# Substitutions in a nanobody against a fimbrial protein

Target, a fimbrial protein from Enterobacteriaceae: MSNKLLLFCGSLLFFMSSVNAGPGRSSQLSLGVDALLEARVALYYRGERVTDKSIDFPLPVNATNGLFEELSDYFYVVGNIENAKVKFADAFILDDEETPGRNISMVGAFVFNEIRYDVTSDLTVPVLRDVRQGTSTNGFKVHMKSQHLAHNYPSGRYVNVFTLILTPAM

Starting nanobody (VHH): EVQLQASGGGLVQPGGSLRLSCAASGITVSNYAMSWYRQAPGKQREVVATITRGGIPNYQDSVEGRFTISRDMAKNTVYLQMNSLKPEDTAVYFCNAFRYSDYVYEYWGQGTQVTVSS

In silico complex, binder last:
């Protein structure tokens, strides 16, 4: 049984049990959470702690290129260490709510200090002692865009939940 | 119409140098974060160097100290000076312009091949 999680701007580590997974599948997830709690890192968005919470990230059509596309506000990592790694746990696919198998493939990136980093690898970001230390040079943004023009997709409402994983670096 | 014309690639021996140029039209380079990306065969595309709108350079760790990004406002051109080239720098190099305000504005140039081999 997979853990169904809302999009968290926080950390969740999934460890696959190697042997005869039985009832009580959630018991094997505690190790990843404990490691993050020991490092005591948290994610902030728009001044609020969003670790283990979800945020809405609608993707309007960008009038300049015709893609479904959006760039978030700044995320800041706060904690007691110098650096953290961020990554997405999920493939970037939006599913049609009504038609199974109909989807939109997305391209995701982190934007850090005006630089786009494709989400295929971890991004290392500085960890702040206080969210009030956040600037345009120490926070990161999430950029998502569709692979094809919006009008090329069948009509429908396309949604998904993406998990952002935050782990201590070092 | 926005165009980014990348040039200056070629074949060079290890330890050699090349200078890539990205001539922009339809935008002013100082209004964008201007980046060089590279993609080696079978590898994911990666950002190599960026010069921010404020003129601040940033580099991938593997090229810092060897590569220099700069821009010439009069020629509306961004350069990547690549020194001490290594075989692992072999890739197609792409110029990118990126800015966000009311929308995300992003433009890509055609690639220019850099090959470092003995």
């Amino acid at each position: 049984m997979s853990n169904k999680l809302l999009l968290f701007c926080g950390s969740l580590l999934f460890f696959m049990s190697s042997v005869n997974a039985g009832p009580g599948r959630s018991s094997q997830l505690s190790l990843g959470v404990d490691a993050l709690l020991e490092a005591r890192v948290a994610l902030y968005y728009r001044g609020e702690r969003v670790t283990d919470k979800s945020i809405d990230f609608p993707l309007p059509v960008n009038a300049t290129n015709g893609l479904f596309e959006e760039l978030s506000d700044y995320f800041y990592v706060v904690g007691n260490i110098e650096n953290a790694k961020v990554k997405f746990a999920d493939a970037f696919i939006l599913d049609d709510e009504e038609t199974p198998g109909r989807n939109i493939s997305m391209v995701g990136a982190f934007v850090f200090n005006e630089i786009r980093y494709d989400v295929t690898s971890d991004l290392t970001v500085p960890v702040l002692r206080d969210v009030r230390q956040g600037t345009s040079t120490n926070g990161f943004k999430v950029h998502m865009k569709s692979q094809h023009l919006a009008h090329n997709y069948p009509s429908g409402r396309y949604v998904n939940v993406f998990t952002l994983i935050l782990t201590p670096a070092m | 119409e926005v165009q980014l014309q990348a040039s200056g690639g070629g074949l060079v021996q290890p330890g050699g140098s090349l200078r890539l140029s990205c001539a922009a039209s339809g935008i002013t380079v100082s209004n964008y974060a201007m980046s060089w990306y590279r993609q080696a065969p079978g590898k994911q595309r990666e950002v190599v160097a960026t010069i921010t709108r404020g003129g601040i350079p940033n580099y991938q760790d593997s090229v810092e100290g060897r590569f220099t990004i700069s821009r010439d406002m009069a020629k509306n051109t961004v350069y990547l000076q690549m020194n001490s080239l290594k075989p692992e720098d072999t890739a197609v190099y792409f110029c990118n312009a990126f800015r966000y305000s009311d929308y995300v504005y992003e433009y890509w140039g055609q690639g220019t091949q850099v090959t470092v081999s003995s």

The site centred on target residues V111 to T120, a mostly strand segment with N113 and E114 in a loop, together with L71, Y74, K141 and H143. The binder's CDR1 and CDR2 met target E114, its CDR2 and framework covered I115 and Y117, and its CDR3 reached R116 and L71. Numbering runs sequentially along each chain, without an antibody scheme.

All structures and outcomes here were computed, not measured, and real binding may differ. Each step was compared with the parent, the best design up to that point.

## Step 1: T52R and E106D

T to R at position 52 (CDR2), with E to D at position 106 (CDR3), was predicted to strengthen binding. The arginine kept the threonine's packing on target E114 and also reached N113, forming a hydrogen bond. The shorter aspartate retained the salt bridges to target R116 and K145 while no longer lying near the like-charged E69. Either change could have helped, and both were carried forward.

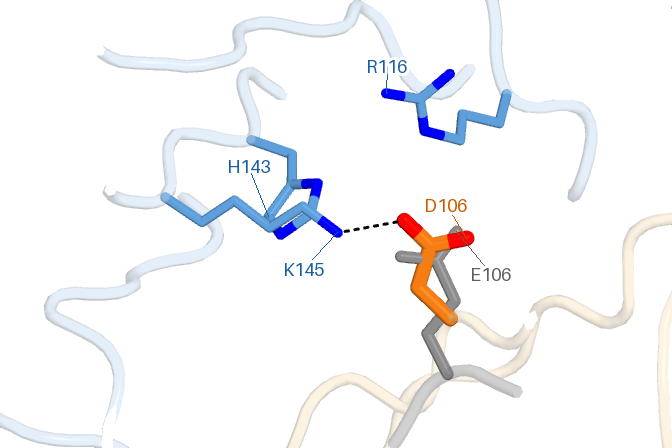
E106D beside target R116, H143 and K145, with the old side chain gray, the new one orange and target residues blue. These views use one predicted model apiece and draw its polar contacts as dashes; only those that persist from model to model count as bonds in the text.

## Step 2: Y100S and V104L

Predicted binding weakened sharply with Y to S at position 100 and V to L at position 104, both in CDR3. The tyrosine had lain against target L71, V111 and K141 and hydrogen-bonded to Y74, while the valine touched E69, L71 and H143. The variant could not be placed reliably. Serine is probably too small to cover the tyrosine's patch, though this pair alone could not assign blame.

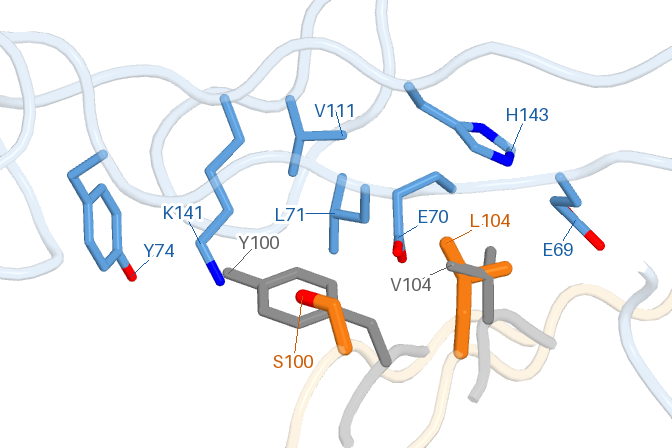
V104L and Y100S near target L71, Y74, V111 and H143.

## Step 3: F98L and Y100S

F to L at position 98 (CDR3), paired with Y to S at position 100, was also predicted to weaken binding greatly. Leucine kept the phenylalanine's contact with target R116 and traded V111 for I115. Serine only grazed L71 and V111, losing K141 and the bond to Y74. Suspicion fell on the missing tyrosine, common to both steps, and the parent stayed.

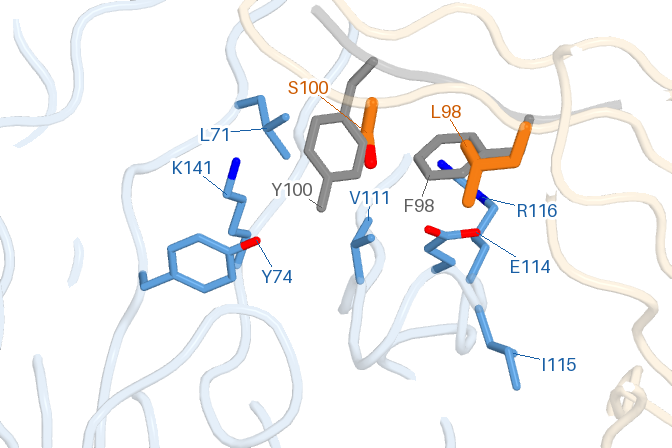
F98L and Y100S near target L71, V111, I115 and R116.

## Step 4: F98I and Y103I

A large predicted loss of binding followed F to I at position 98 and Y to I at position 103 (CDR3). I98 left target V111 and scarcely reached R116, while I103 left A63 and only brushed T64. The binder's framework also lost its hydrogen bond from Y37 to the R116 backbone, and Q44 came off target T120. The smaller, beta-branched side chains may have altered how the whole binder sat.

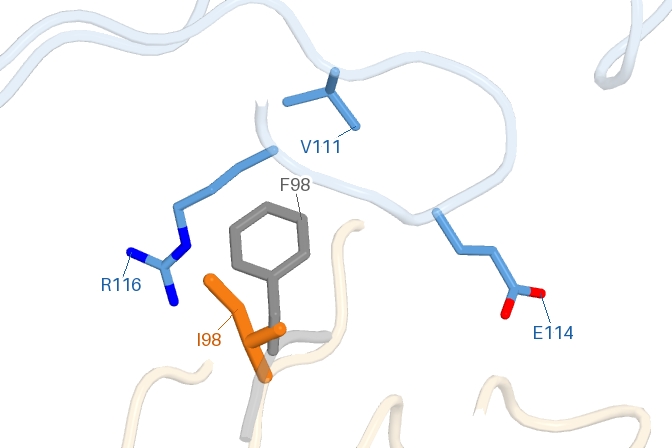
F98I beside target V111, E114 and R116.

## Step 5: R53Y and Y105H

R to Y at position 53 (CDR2) and Y to H at position 105 (CDR3) were predicted to weaken binding severely, leaving no dependable pose. R53 had formed a salt bridge with target E114, which a neutral tyrosine cannot do. Binder Y105 had only skimmed target T64, so the lost charge seemed the likelier cause.

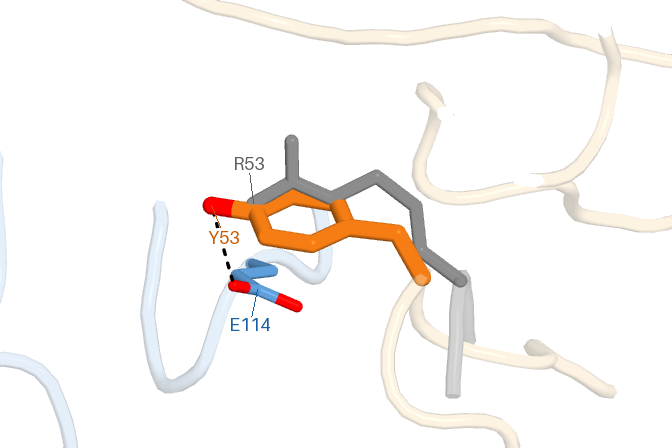
R53Y beside target E114.

## Step 6: Y103H and D106Q

With Y to H at position 103 and D to Q at position 106, modelled binding became much weaker. Histidine made only faint contact with target N62 and T64, where tyrosine had rested on A63 and T64. Glutamine still hydrogen-bonded to target R116, but the salt bridges to R116 and K145 were gone. A neutral amide may be a poor substitute for an acid beside these basic residues.

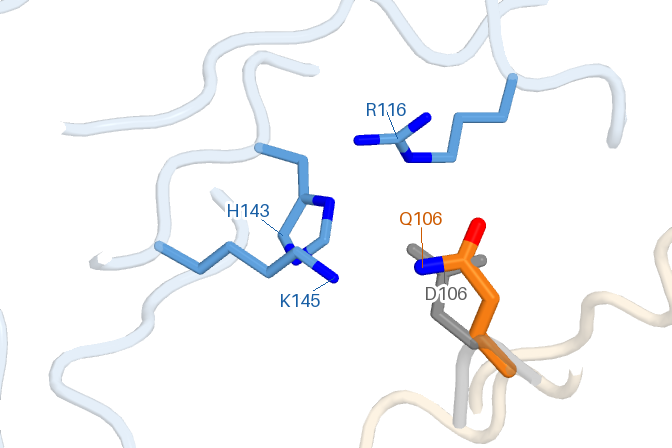
D106Q beside target R116, H143 and K145.

## Step 7: F98Y and D106T

F to Y at position 98, with D to T at position 106, was expected to weaken binding substantially. The complex was too uncertain to show new contacts. Tyrosine added a hydroxyl to a ring that had sat against target V111 and R116, and threonine removed the charge paired with R116 and K145. Either could have been costly.

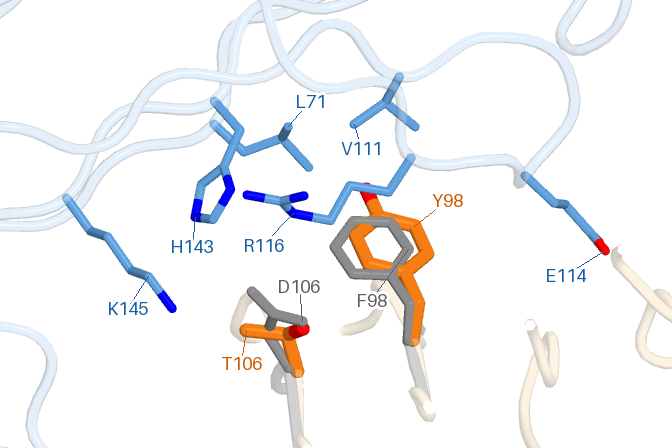
F98Y and D106T laid onto the parent's pose, near target V111, R116 and K145.

## Step 8: F98E and Y105H

Combining F to E at position 98 with Y to H at position 105 greatly weakened predicted binding, again without a trustworthy pose. Although target R116 is positive, the phenylalanine had served as a nonpolar cover for it and V111, a role that glutamate probably suits poorly. The histidine, shared with step 5, could not be ruled out despite the tyrosine's slight contact with target T64.

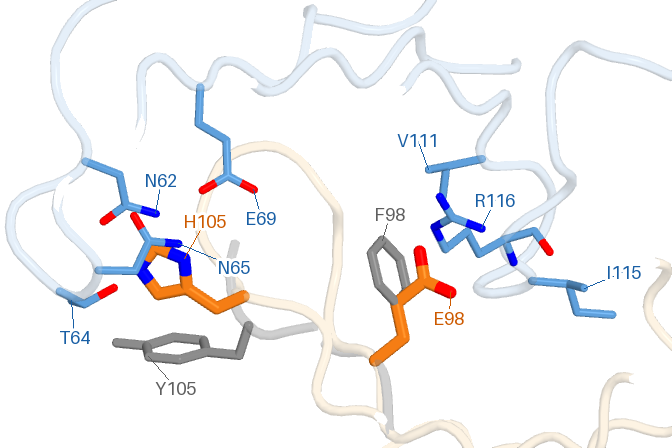
F98E and Y105H laid onto the parent's pose, near target T64, V111 and R116.

## Step 9: R52L, R53F and N58D

Three CDR2 substitutions, R to L at position 52, R to F at position 53 and N to D at position 58, were predicted to weaken binding drastically. No reliable placement emerged. The arginines had supplied the hydrogen bond to target N113 and the salt bridge to E114, and the asparagine had rested on I115. Removing positive charges and adding a negative one plausibly made CDR2 a poor match for E114.

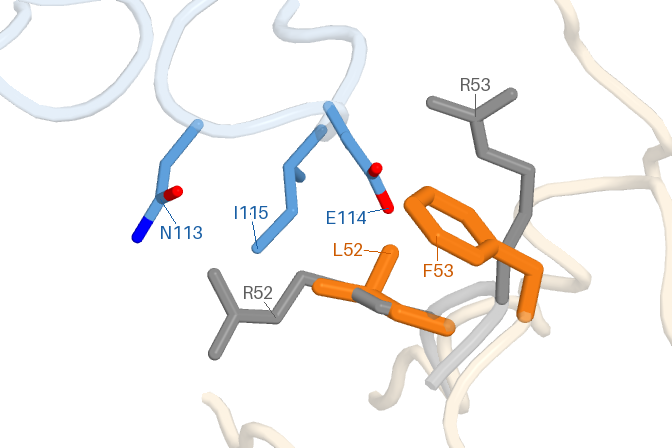
R53F and R52L laid onto the parent's pose, near target N113, E114 and I115.

## Step 10: A33V and N58D

A to V at position 33 (CDR1), alongside N to D at position 58, was predicted to weaken binding. Valine pressed more fully on target E114 than alanine had, and aspartate kept the contact with I115, but binder R52 lost its hold on target N113. Crowding or the added charge may have displaced the arginine. The parent was retained.

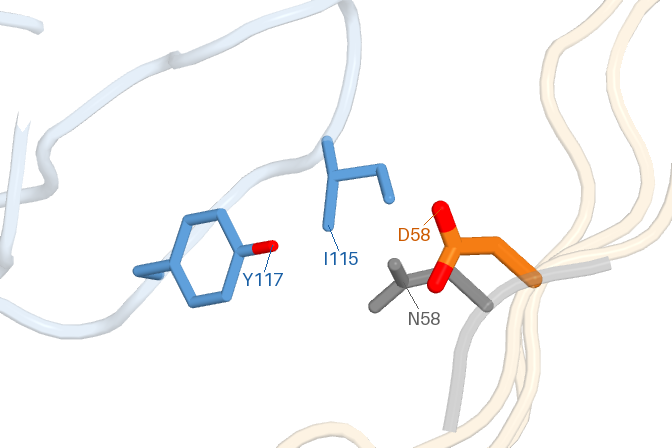
N58D beside target I115 and Y117.

## Step 11: F98L and V104L

F to L at position 98 and V to L at position 104 together strengthened predicted binding, and the variant became the parent. L98 left target V111 and lay along E114, I115 and R116. L104 kept L71 and H143 but left E69. Binder Y100 gave up target L71 and Y74, instead packing on E114 and hydrogen-bonding to its backbone. Binder R53 also gained packing on E114, while R52 now bonded to the backbone of target N113.

Each leucine had previously accompanied serine at position 100, so this result pointed to the loss of Y100 as the likely problem in steps 2 and 3.

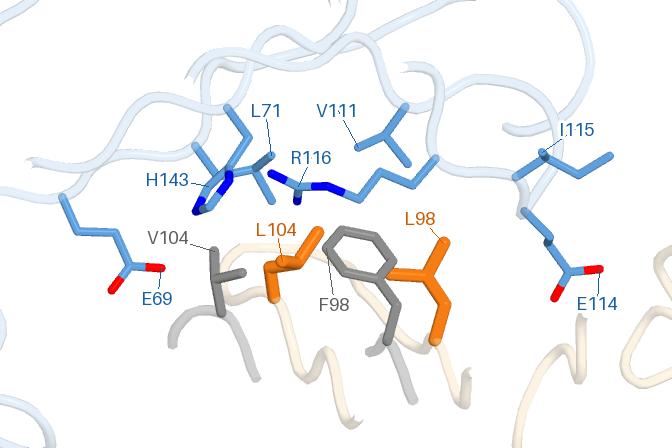
V104L and F98L near target L71, E114, I115, R116 and H143.

## Step 12: R53N, L98Y and D102G

Binding was predicted to weaken steeply after R to N at position 53, L to Y at position 98 and D to G at position 102 (CDR3). The pose was unresolved. Asparagine could not keep the salt bridge to target E114, and tyrosine brought a bulky ring to leucine's place along E114 to R116. Glycine removed an acid near target D73, but any relief was apparently outweighed.

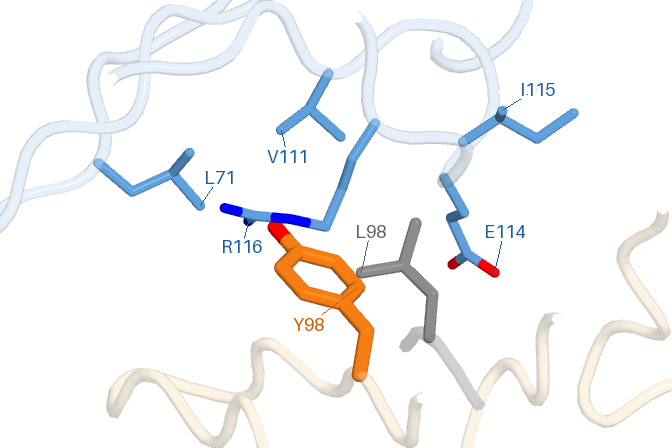
L98Y near target E114, I115 and R116.

## Step 13: R52P and R53F

R to P at position 52 and R to F at position 53 were predicted to weaken binding heavily, with no credible complex. Neither new side chain could reproduce the hydrogen bond to the target's N113 backbone or the salt bridge to E114. Proline may also have distorted CDR2.

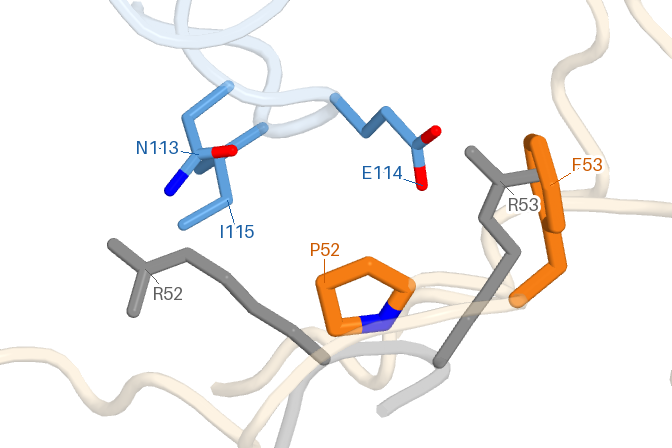
R52P and R53F near target N113, E114 and I115.

## Step 14: L104F and D106Y

Computed binding grew far weaker with L to F at position 104 and D to Y at position 106, and the binder's placement became uncertain. Phenylalanine may have been too large for leucine's seat on target L71 and H143. Tyrosine removed the charge facing R116, as glutamine and threonine had earlier.

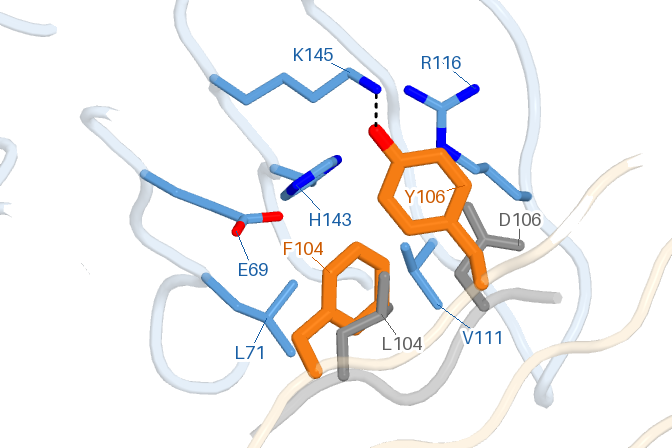
L104F and D106Y near target L71, R116 and H143.

## Step 15: N58S and L98M

N to S at position 58, with L to M at position 98, was predicted to weaken binding, so the parent stood. Methionine kept leucine's contacts and added target V111, but the shorter serine hardly reached I115. Binder R52 and R53 lost packing on target N113 and E114 respectively, although R53 gained a backbone hydrogen bond to E114. Looser CDR2 packing may explain the decline.

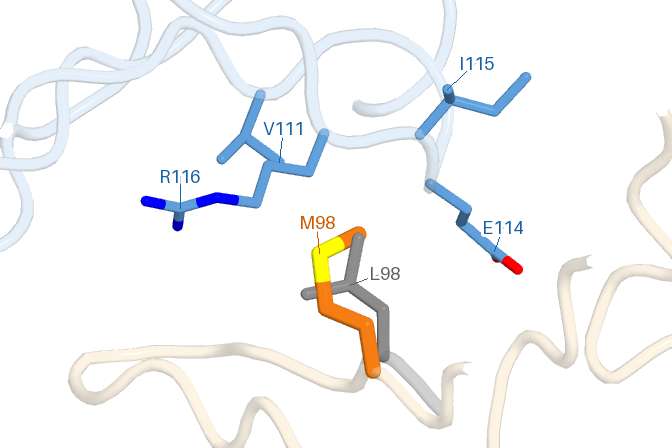
L98M near target V111, E114, I115 and R116.

## Step 16: V29I, G54S and D106E

V to I at position 29 (CDR1), G to S at position 54 (CDR2) and D to E at position 106 were predicted to strengthen binding, and all were kept. Positions 29 and 54 had no stable target contact before or after, so any effect was presumably indirect. Glutamate preserved the salt bridge to target R116 and added packing against it, while binder R53 gained a backbone hydrogen bond to target E114. Restoring the starting glutamate showed that aspartate was not required, though the gain could not be assigned to one substitution.

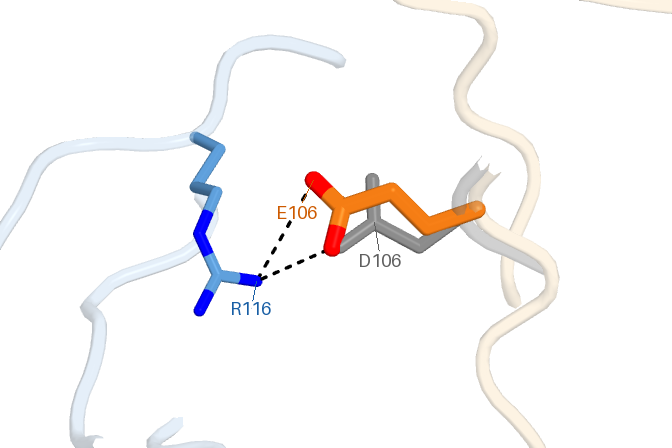
D106E beside target R116.

## What the predictions favor at this site

The best design came from step 16: EVQLQASGGGLVQPGGSLRLSCAASGITISNYAMSWYRQAPGKQREVVATIRRSGIPNYQDSVEGRFTISRDMAKNTVYLQMNSLKPEDTAVYFCNALRYSDYLYEYWGQGTQVTVSS

It carried V29I, T52R, G54S, F98L and V104L, and was predicted to bind far more strongly than the starting nanobody, with a confidently modelled interface.

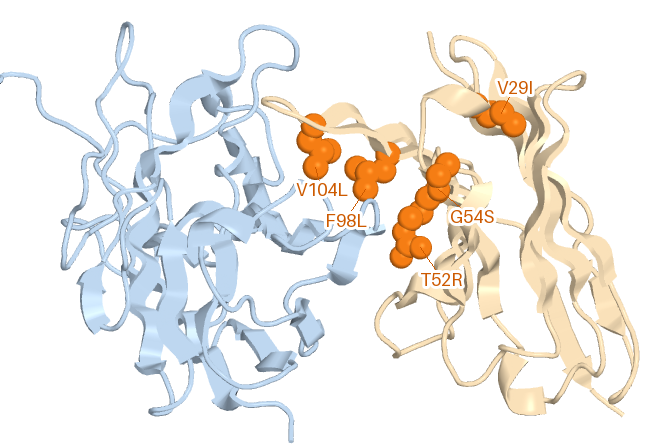
The final complex, with the target pale blue, the binder pale orange and side chains that differ from the start as orange spheres.

The predictions favored complementary charges at target E114 and R116: arginines at binder positions 52 and 53 for the N113 and E114 loop, and either acid at position 106 for R116. Between them, they favored a nonpolar side chain at binder position 98, with leucine in the best design. Binder Y100 supplied a large ring spanning target L71, V111, E114 and K141, and L104 suited L71 and H143.

Binder V47, T50 and N58 covered target I115. The framework also held the target's R116 backbone through Y37, D118 through R45 and T120 through Q44, though these framework positions were never varied.

Every variant that neutralized binder position 53 or 106, shrank Y100 to serine, or put tyrosine or glutamate at position 98 was predicted to bind far more weakly. Those substitutions always came with others, so their individual costs remain inferred, but they are the ones the predictions most suggest avoiding.